Scientist: A tryptophan sits on one helix of this site, offering a broad ring for a binder to lean on. The target is a MarR family protein from Actinomyces massiliensis: MTTAQFTAMAALANGERTQAEVAVAIAVDPRNIGATVKQLVAVGWVQTRRHPEDARARLLSLTPEGQAWWSALQPTLRTERERFFQALTPKELSTLEDLLGRLESFHAGGSTNARDVEELDI

The starting binder is a nanobody, numbered sequentially along its chain: QVQLVESGGGLVQTGGSLRLSCAASGRTSSIYYMGWFRQAPGKEREFVSSIIWSNGAAFYANSVKGRFTISRDNAKNTVYLQMNSLKAEDTAVYYCAAITNIYGTGPFPESVDYWGQGTQVTVSS

Here is the predicted structure of the unmutated complex.
């Protein structure tokens, strides 16, 4: 599964969204979202339907199979996040959080980089 | 590095059964998912089944649901594919697959990090 396919599944995990909303949520080129969705539909993990109020829009959701896969994966993702951070003591982790917060504040306070900080999903 | 060795392929009549095995060796602690793909002559390699290594959750292609069962033996670093009610369209080379990227699971062959050599399954009428 590509990063785009994985993050599209994550964006749909909490409910149905338009294809445009998914493209924004996963920060990909709108021209590439169609290929990603087509691949996920082809393997039976994502389904589409017409938007009831806008015939030009498509609503995306996880199929029962896609939802089952996503739910079964969650304990593994949590374990990997725990493993990633286990190299740090609680004090070291607290220090890291403080240092990252200082960098965020500095760049937000006068910086042109008002981007979302990439969340560590480990 | 991970090495995968398949066994258990062969010739069987329609309606028959086979059990494939795939033993993993090397850096097996890096494996998040194992599974099976197959390739018939002139066709692309297609997903058959996968299993989440840590908890045993299993997933199947629609064409094999109810007939094939994937299982694991963590002590032996081995996965199995029990294939029942075999049909002529199940004839293919079956490849064991290991995925060492936690985000790489699913029915996509491009996500596979390690392939076995393949084992031939032939279903005759």
């Amino acid at each position: 599964m590509t990063t785009a396919q994985f993050t599209a599944m994550a964006a749909l995990a909490n409910g149905e969204r338009t294809q445009a909303e998914v493209a924004v949520a996963i920060a990909v080129d709108p021209r590439n979202i169609g290929a990603t969705v087509k691949q996920l539909v082809a393997v039976g993990w994502v389904q589409t339907r017409r938007h009831p109020e806008d015939a030009r829009a498509r609503l995306l959701s996880l199929t029962p199979e896609g939802q089952a896969w996503w739910s079964a994966l969650q304990p593994t993702l949590r374990t990997e996040r725990e493993r990633f951070f286990q190299a740090l003591t609680p004090k070291e982790l607290s220090t890291l959080e403080d240092l990252l917060g200082r960098l965020e504040s500095f760049h937000a306070g006068g910086s042109t980089n008002a981007r979302d900080v990439e969340e560590l999903d480990i | 590095q991970v090495q995968l060795v398949e066994s258990g392929g062969g010739l069987v009549q329609t309606g028959g059964s086979l059990r494939l095995s795939c033993a993993a060796s090397g850096r097996t602690s890096s494996i998040y998912y194992m599974g099976w793909f197959r390739q018939a002559p002139g066709k692309e390699r297609e997903f058959v089944s996968s299993i989440i290594w840590s908890n045993g959750a299993a997933f199947y292609a629609n064409s094999v649901k109810g007939r094939f069962t994937i299982s694991r033996d963590n002590a032996k670093n081995t996965v199995y594919l029990q294939m029942n009610s075999l049909k002529a369209e199940d004839t293919a080379v079956y490849y064991c697959a290991a995925i060492t990227n936690i985000y790489g699971t699913g029915p996509f062959p491009e996500s596979v990090d390690y392939w076995g050599q393949g084992t031939q399954v032939t279903v005759s009428s």

How do they meet?

Colleague: That tryptophan is the target's Trp69. The binder's CDR1 and CDR2 lie along the stretch from Ala68 to Glu80, while CDR3 also reaches Met1, Phe6, Val43 and Trp45. All structures and outcomes here are a model's predictions, and real binding may differ.

Scientist: Each mutant is compared with the parent, the best design so far. What does Tyr103→Arg do in the binder's CDR3?

Colleague: Tyr103 rests against the target's Phe6. The calculation has no real preference. Arginine keeps that contact, probably through its long hydrocarbon stem.

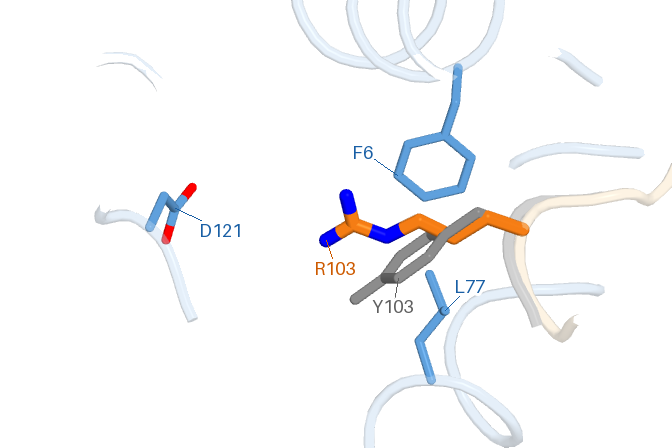
Tyr103→Arg near Phe6, Leu77 and Asp121, with the old side chain gray, the new one orange and target residues blue. These views use one predicted model apiece and draw its polar contacts as dashes; the text goes by what most predictions agree on, which may be fewer bonds.

Scientist: And Ile102→Glu, next door?

Colleague: Ile102 lies against the target's Thr76, Leu77 and Glu80. This mutation is expected to hurt. The mutant cannot be placed reliably, plausibly because an acid replaces a greasy side chain beside the acidic Glu80.

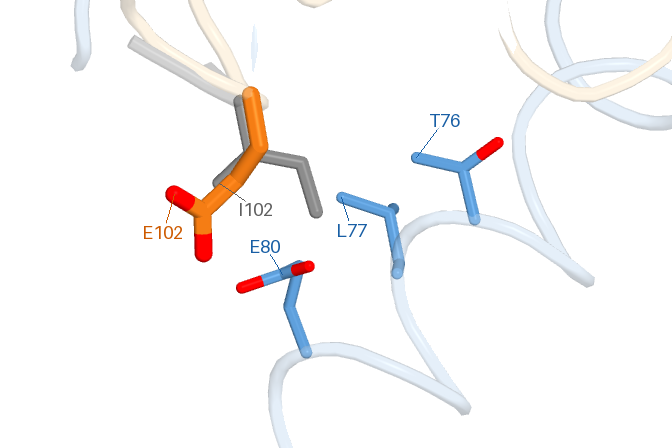
Ile102→Glu with the target's Thr76, Leu77 and Glu80.

Scientist: Suppose we combine Asn55→Gly in CDR2 with Ile102→Thr and Pro107→Phe in CDR3.

Colleague: Asn55 hydrogen-bonds to the target's Ala72 backbone, Ile102 covers the patch around Leu77, and Pro107 meets Val43 and Trp45. The combination is strongly disfavored by the calculation. Its position is uncertain, and no single mutation can be blamed.

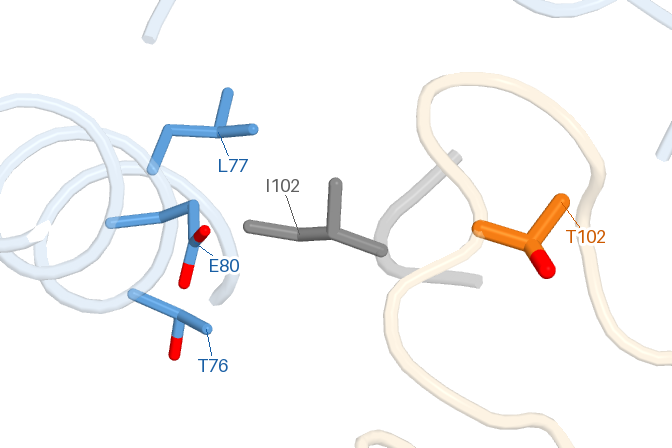
Ile102→Thr, laid onto the parent's pose, near Thr76, Leu77 and Glu80.

Scientist: What about Tyr103→Asp?

Colleague: That replaces the ring touching the target's Phe6. The mutant is less likely to bind, by the model, and finds no dependable pose. Aspartate may be too short and charged to cover Phe6.

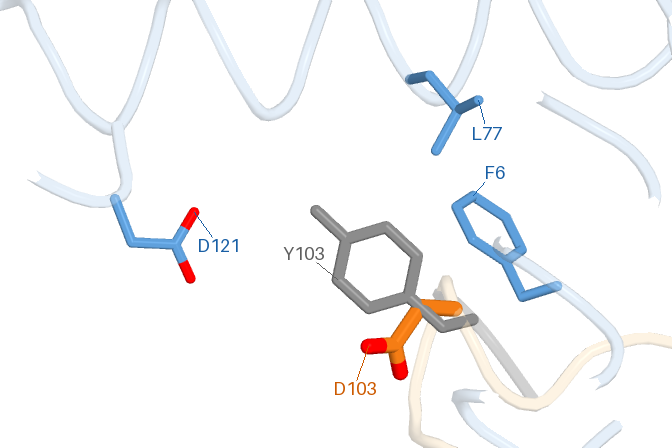
Tyr103→Asp with the target's Phe6, Leu77 and Asp121.

Scientist: And Tyr103→Lys, at the same contact?

Colleague: The modelled interface holds about level. Lysine still reaches the target's Phe6, and the binder's Tyr33 and Ile52 pick up Trp69. As with arginine, a long stem seems an adequate substitute for the ring.

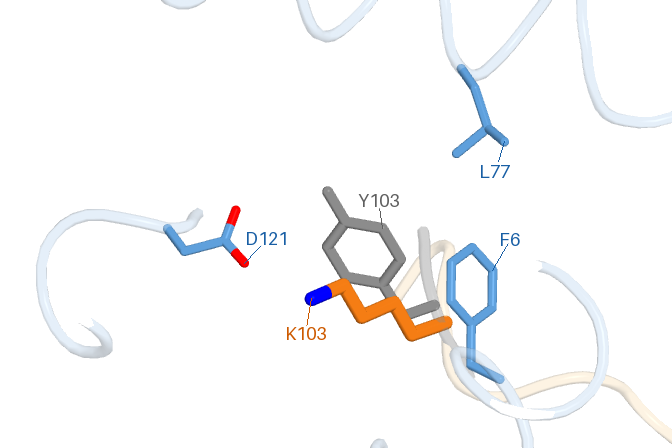
Lysine replacing Tyr103 near the target's Phe6, Leu77 and Asp121.

Scientist: How do Asn55→Gly, Gly106→Thr and Ser111→Asp fare together?

Colleague: Asn55 bonds to the target's Ala72 backbone. In CDR3, Gly106 grazes Trp45 and Ser111 hydrogen-bonds to the Met1 backbone. The set is expected to hurt badly, and no pose is trustworthy. Losing those bonds could contribute, but the mutations can't be separated.

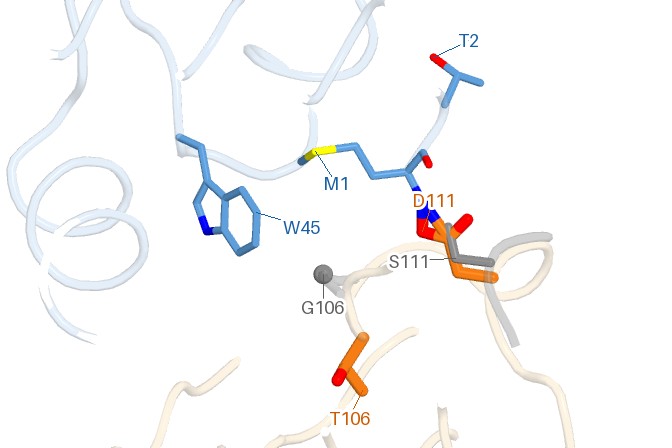
Ser111→Asp and Gly106→Thr with the target's Met1, Thr2 and Trp45.

Scientist: Take Ile52→Met, Asn55→Ile and Gly104→Phe.

Colleague: Ile52 and Asn55 in CDR2 both meet the target's Ala72, while Gly104 in CDR3 makes a backbone hydrogen bond with Met1. The modelled interface deteriorates sharply, leaving no credible placement. Like the other mutants lacking Asn55, it implicates that residue without isolating it.

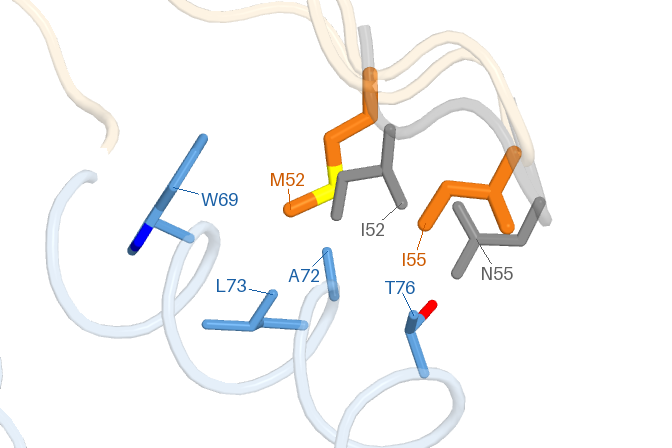
Ile52→Met and Asn55→Ile near the target's Trp69, Ala72, Leu73 and Thr76.

Scientist: What happens with Ser54→Asp in CDR2?

Colleague: Ser54 hydrogen-bonds to the target's Thr76. Aspartate is favored by the calculation and is carried forward. It only brushes Thr76, though the binder's Thr105 gains a hydrogen bond to Trp69. The local contacts don't explain the gain.

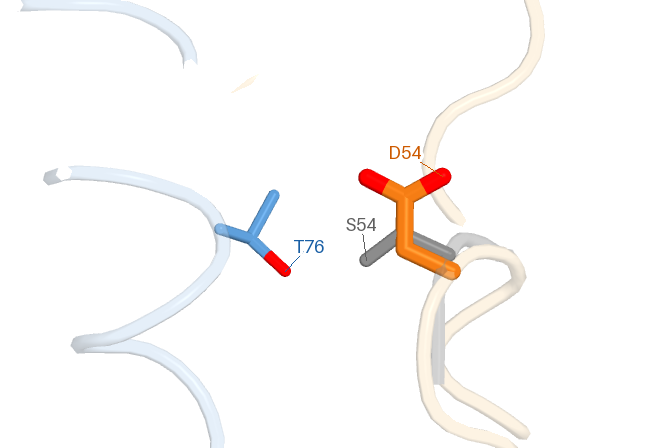
Ser54→Asp beside the target's Thr76.

Scientist: On that parent, what about Ala57→Phe, Gly104→Phe and Thr105→Leu?

Colleague: Ala57 in CDR2 hardly reaches the target's Ala72. Gly104 and Thr105 bond to the Met1 backbone, and Thr105 also bonds to Trp69 and touches Leu73. This mutant is more likely to bind, by the model, and becomes the parent.

Phe57 now covers the target's Ala68, Trp69 and Ala72, Leu105 nestles against Gln5, Phe6 and Trp45, and Phe104 skims Thr2 and Thr3. The binder's Asp54 bonds to Thr76 and Phe59 reaches Trp45, while Phe108 and Ser111 loosen from Met1. Added nonpolar burial probably outweighs the lost hydrogen bonds, though the credit belongs to the set.

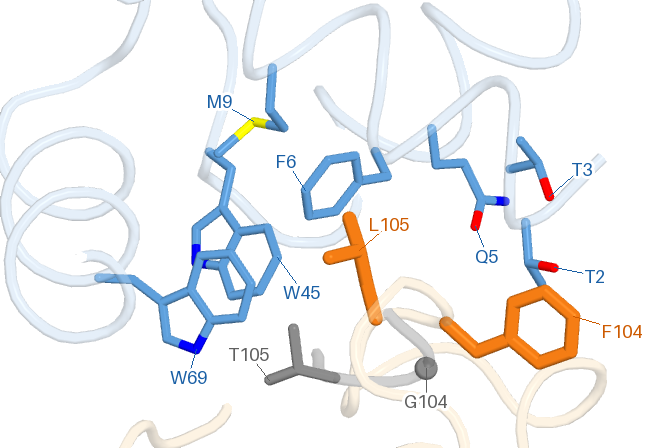
Thr105→Leu and Gly104→Phe with the target's Thr2, Thr3, Gln5, Phe6, Trp45 and Trp69.

Scientist: Consider Asp54→Gln, Phe57→Ile and Phe59→Val, all in CDR2.

Colleague: Asp54 bonds to the target's Thr76, Phe57 spans Ala68, Trp69 and Ala72, and Phe59 touches Trp45, Glu65 and Trp69. The calculation disfavors this heavily. Gln54 keeps the bond, but Ile57 retains only Ala72, Val59 loses Glu65, and the binder's Glu110 releases Gln5. Smaller branched side chains probably cover this surface less well than rings.

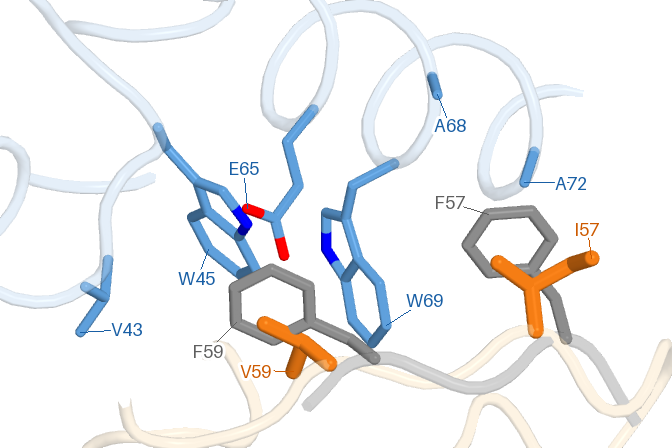
Phe59→Val and Phe57→Ile near the target's Trp45, Glu65, Ala68, Trp69 and Ala72.

Scientist: And Gly106→Pro?

Colleague: Gly106 has no lasting contact in this parent. The modelled interface improves, so proline stays. It settles on the target's Trp69, and the binder's Ile102 gains Leu73, although Glu110 loses hydrogen bonds to Gln5 and Gln39. Proline may stiffen CDR3 while offering the tryptophan a nonpolar ring.

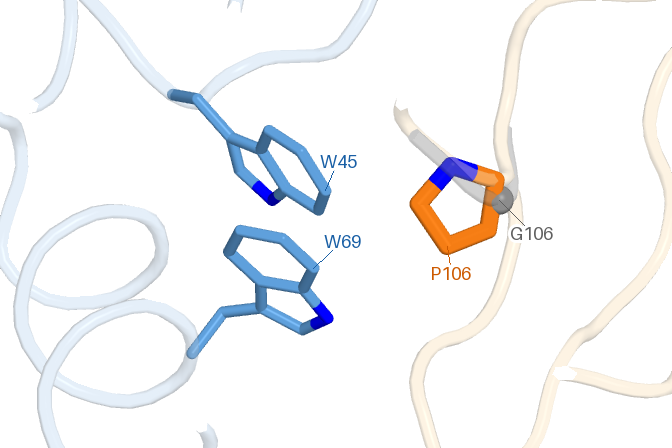
Gly106→Pro with the target's Trp45 and Trp69.

Scientist: What does Leu105→Asp do?

Colleague: Leu105 sits among the target's Gln5, Phe6, Trp45 and Trp69. The mutant is far less likely to bind, by the model, and has no settled pose. Burying a charge among those aromatic rings is probably costly.

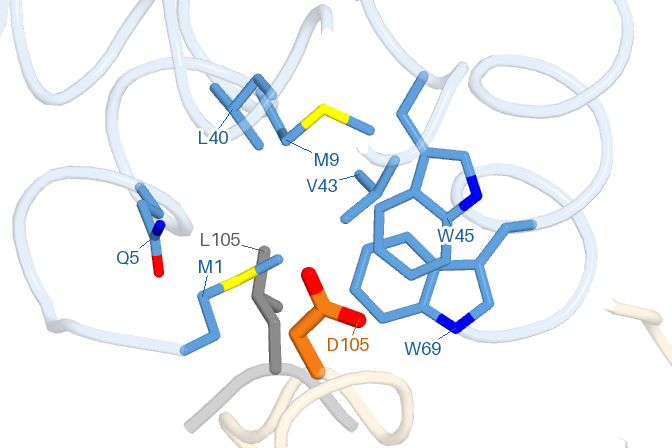
Leu105→Asp amid the target's Gln5, Met9, Leu40, Trp45 and Trp69.

Scientist: How about Asp54→Asn?

Colleague: Asp54 touches the target's Thr76 and hydrogen-bonds to it. The mutation is expected to make little difference, and aspartate remains. Asparagine makes only glancing contact, so neither the charge nor that bond appears essential.

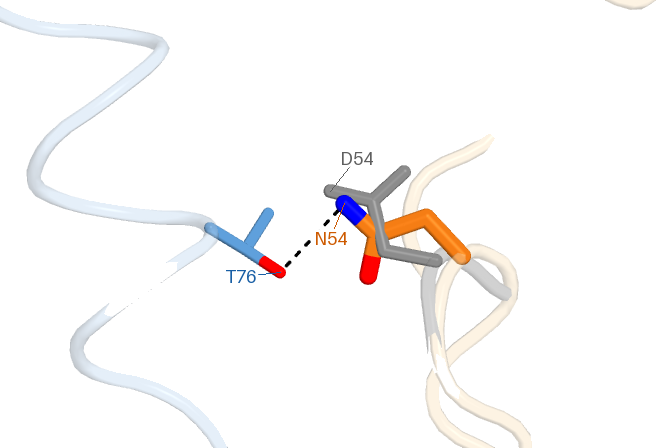
Asp54→Asn beside the target's Thr76.

Scientist: What of Tyr103→Thr, Pro107→Arg and Phe108→Tyr in CDR3?

Colleague: Tyr103 meets the target's Phe6 and Ile122, Pro107 lies on Val43 and Trp45, and Phe108 contacts Gln5, Gln39, Leu40 and Val43. Together these are expected to hurt greatly. Arg107 and Tyr108 gain hydrogen bonds to the Val43 and Gln39 backbones, but Thr103 loses Ile122, Tyr108 loses Leu40, and CDR2 contacts shift. The new bonds may not repay the lost nonpolar fit, though the culprit is unclear.

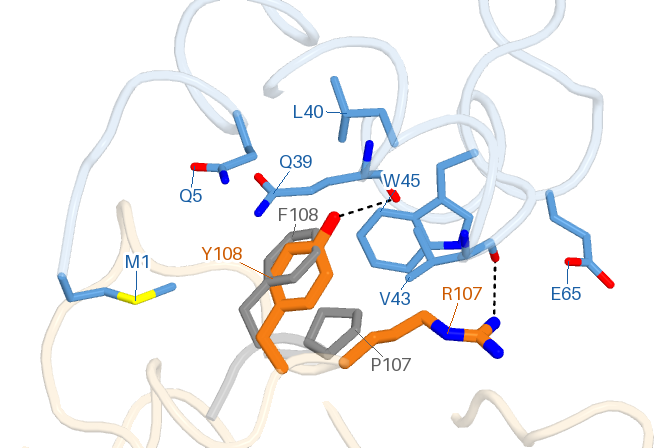
Phe108→Tyr and Pro107→Arg near the target's Gln5, Gln39, Leu40, Val43 and Trp45.

Scientist: And Ser111→Asn?

Colleague: Ser111 now just skirts the target's Met1. The model finds binding about equally likely, so serine stays. Asn111 bonds to Gln5, the binder's Glu110 regains Gln5 and Gln39, and Pro106 reaches Trp45. These hydrogen bonds may simply replace ones made with water.

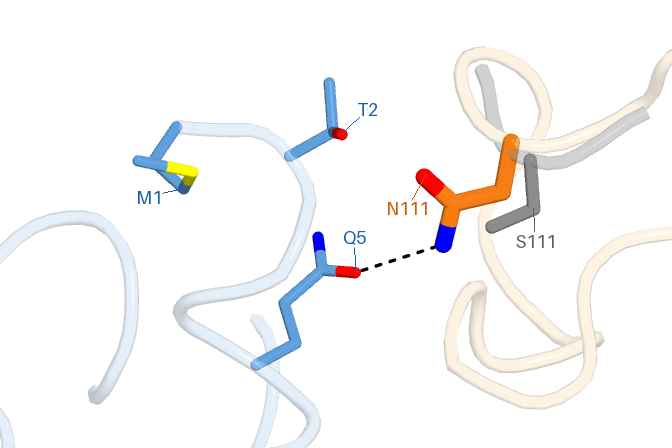
Ser111→Asn with the target's Met1, Thr2 and Gln5.

Scientist: What about Tyr32→Lys in CDR1, with Asn55→Asp and Phe57→Ile?

Colleague: Tyr32 leans on the target's Thr76 and hydrogen-bonds to Glu80, Asn55 bonds to the Ala72 backbone, and Phe57 covers Ala68, Trp69 and Ala72. The modelled interface deteriorates. Lys32 forms a salt bridge with Glu80 but approaches the positive Arg83. Asp55 loses the backbone bond, having no side-chain donor, and Ile57 keeps only Ala72. Any of these could contribute.

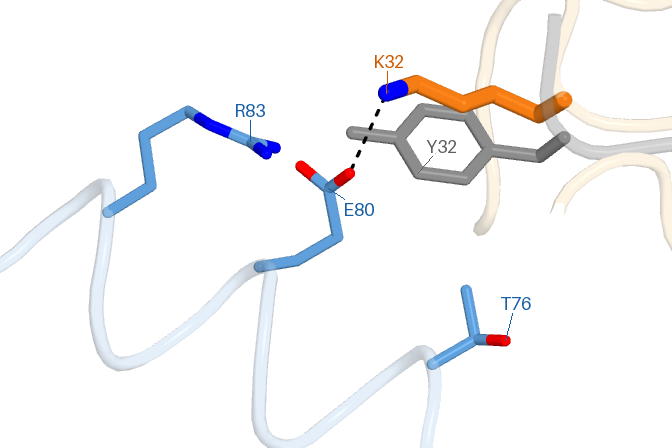
Tyr32→Lys with the target's Thr76, Glu80 and Arg83.

Scientist: Which design comes out best overall?

Colleague: The one carrying Ser54→Asp, Ala57→Phe, Gly104→Phe, Thr105→Leu and Gly106→Pro. The calculation favors it greatly over the start and is confident of its interface: QVQLVESGGGLVQTGGSLRLSCAASGRTSSIYYMGWFRQAPGKEREFVSSIIWDNGFAFYANSVKGRFTISRDNAKNTVYLQMNSLKAEDTAVYYCAAITNIYFLPPFPESVDYWGQGTQVTVSS

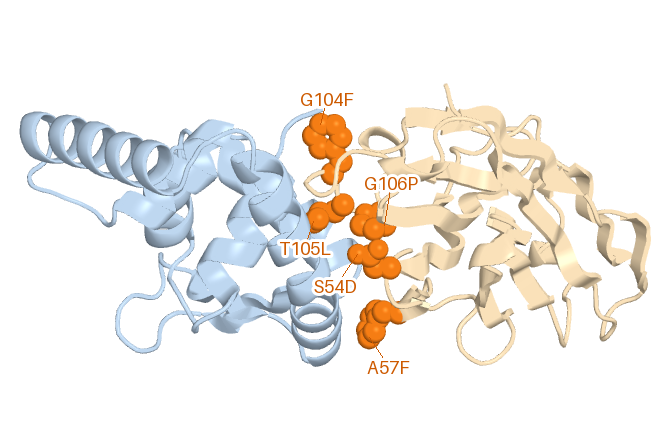
The final complex, with the target pale blue, the binder pale orange and side chains that differ from the start as orange spheres.

Scientist: So what does this target want from a binder?

Colleague: The predictions favor nonpolar cover around the target's Trp69, Trp45 and Phe6. The binder supplies it with leucine at 105, prolines at 106 and 107, and rings at 57 and 59. Phe108 extends it to Leu40 and Val43, and Ile102 to Leu73 and Leu77. Position 103 accepts a ring or a long basic side chain, and 54 takes aspartate or asparagine.

Avoid acids at 102, 103 and 105, each disfavored on its own. Keeping Asn55 for the target's Ala72 backbone and Tyr32 for Glu80 looks prudent, as does keeping the CDR2 rings, though that evidence comes from combined mutations. Extra hydrogen bonds at the rim bring little predicted benefit, so avoid trading close nonpolar contact for them.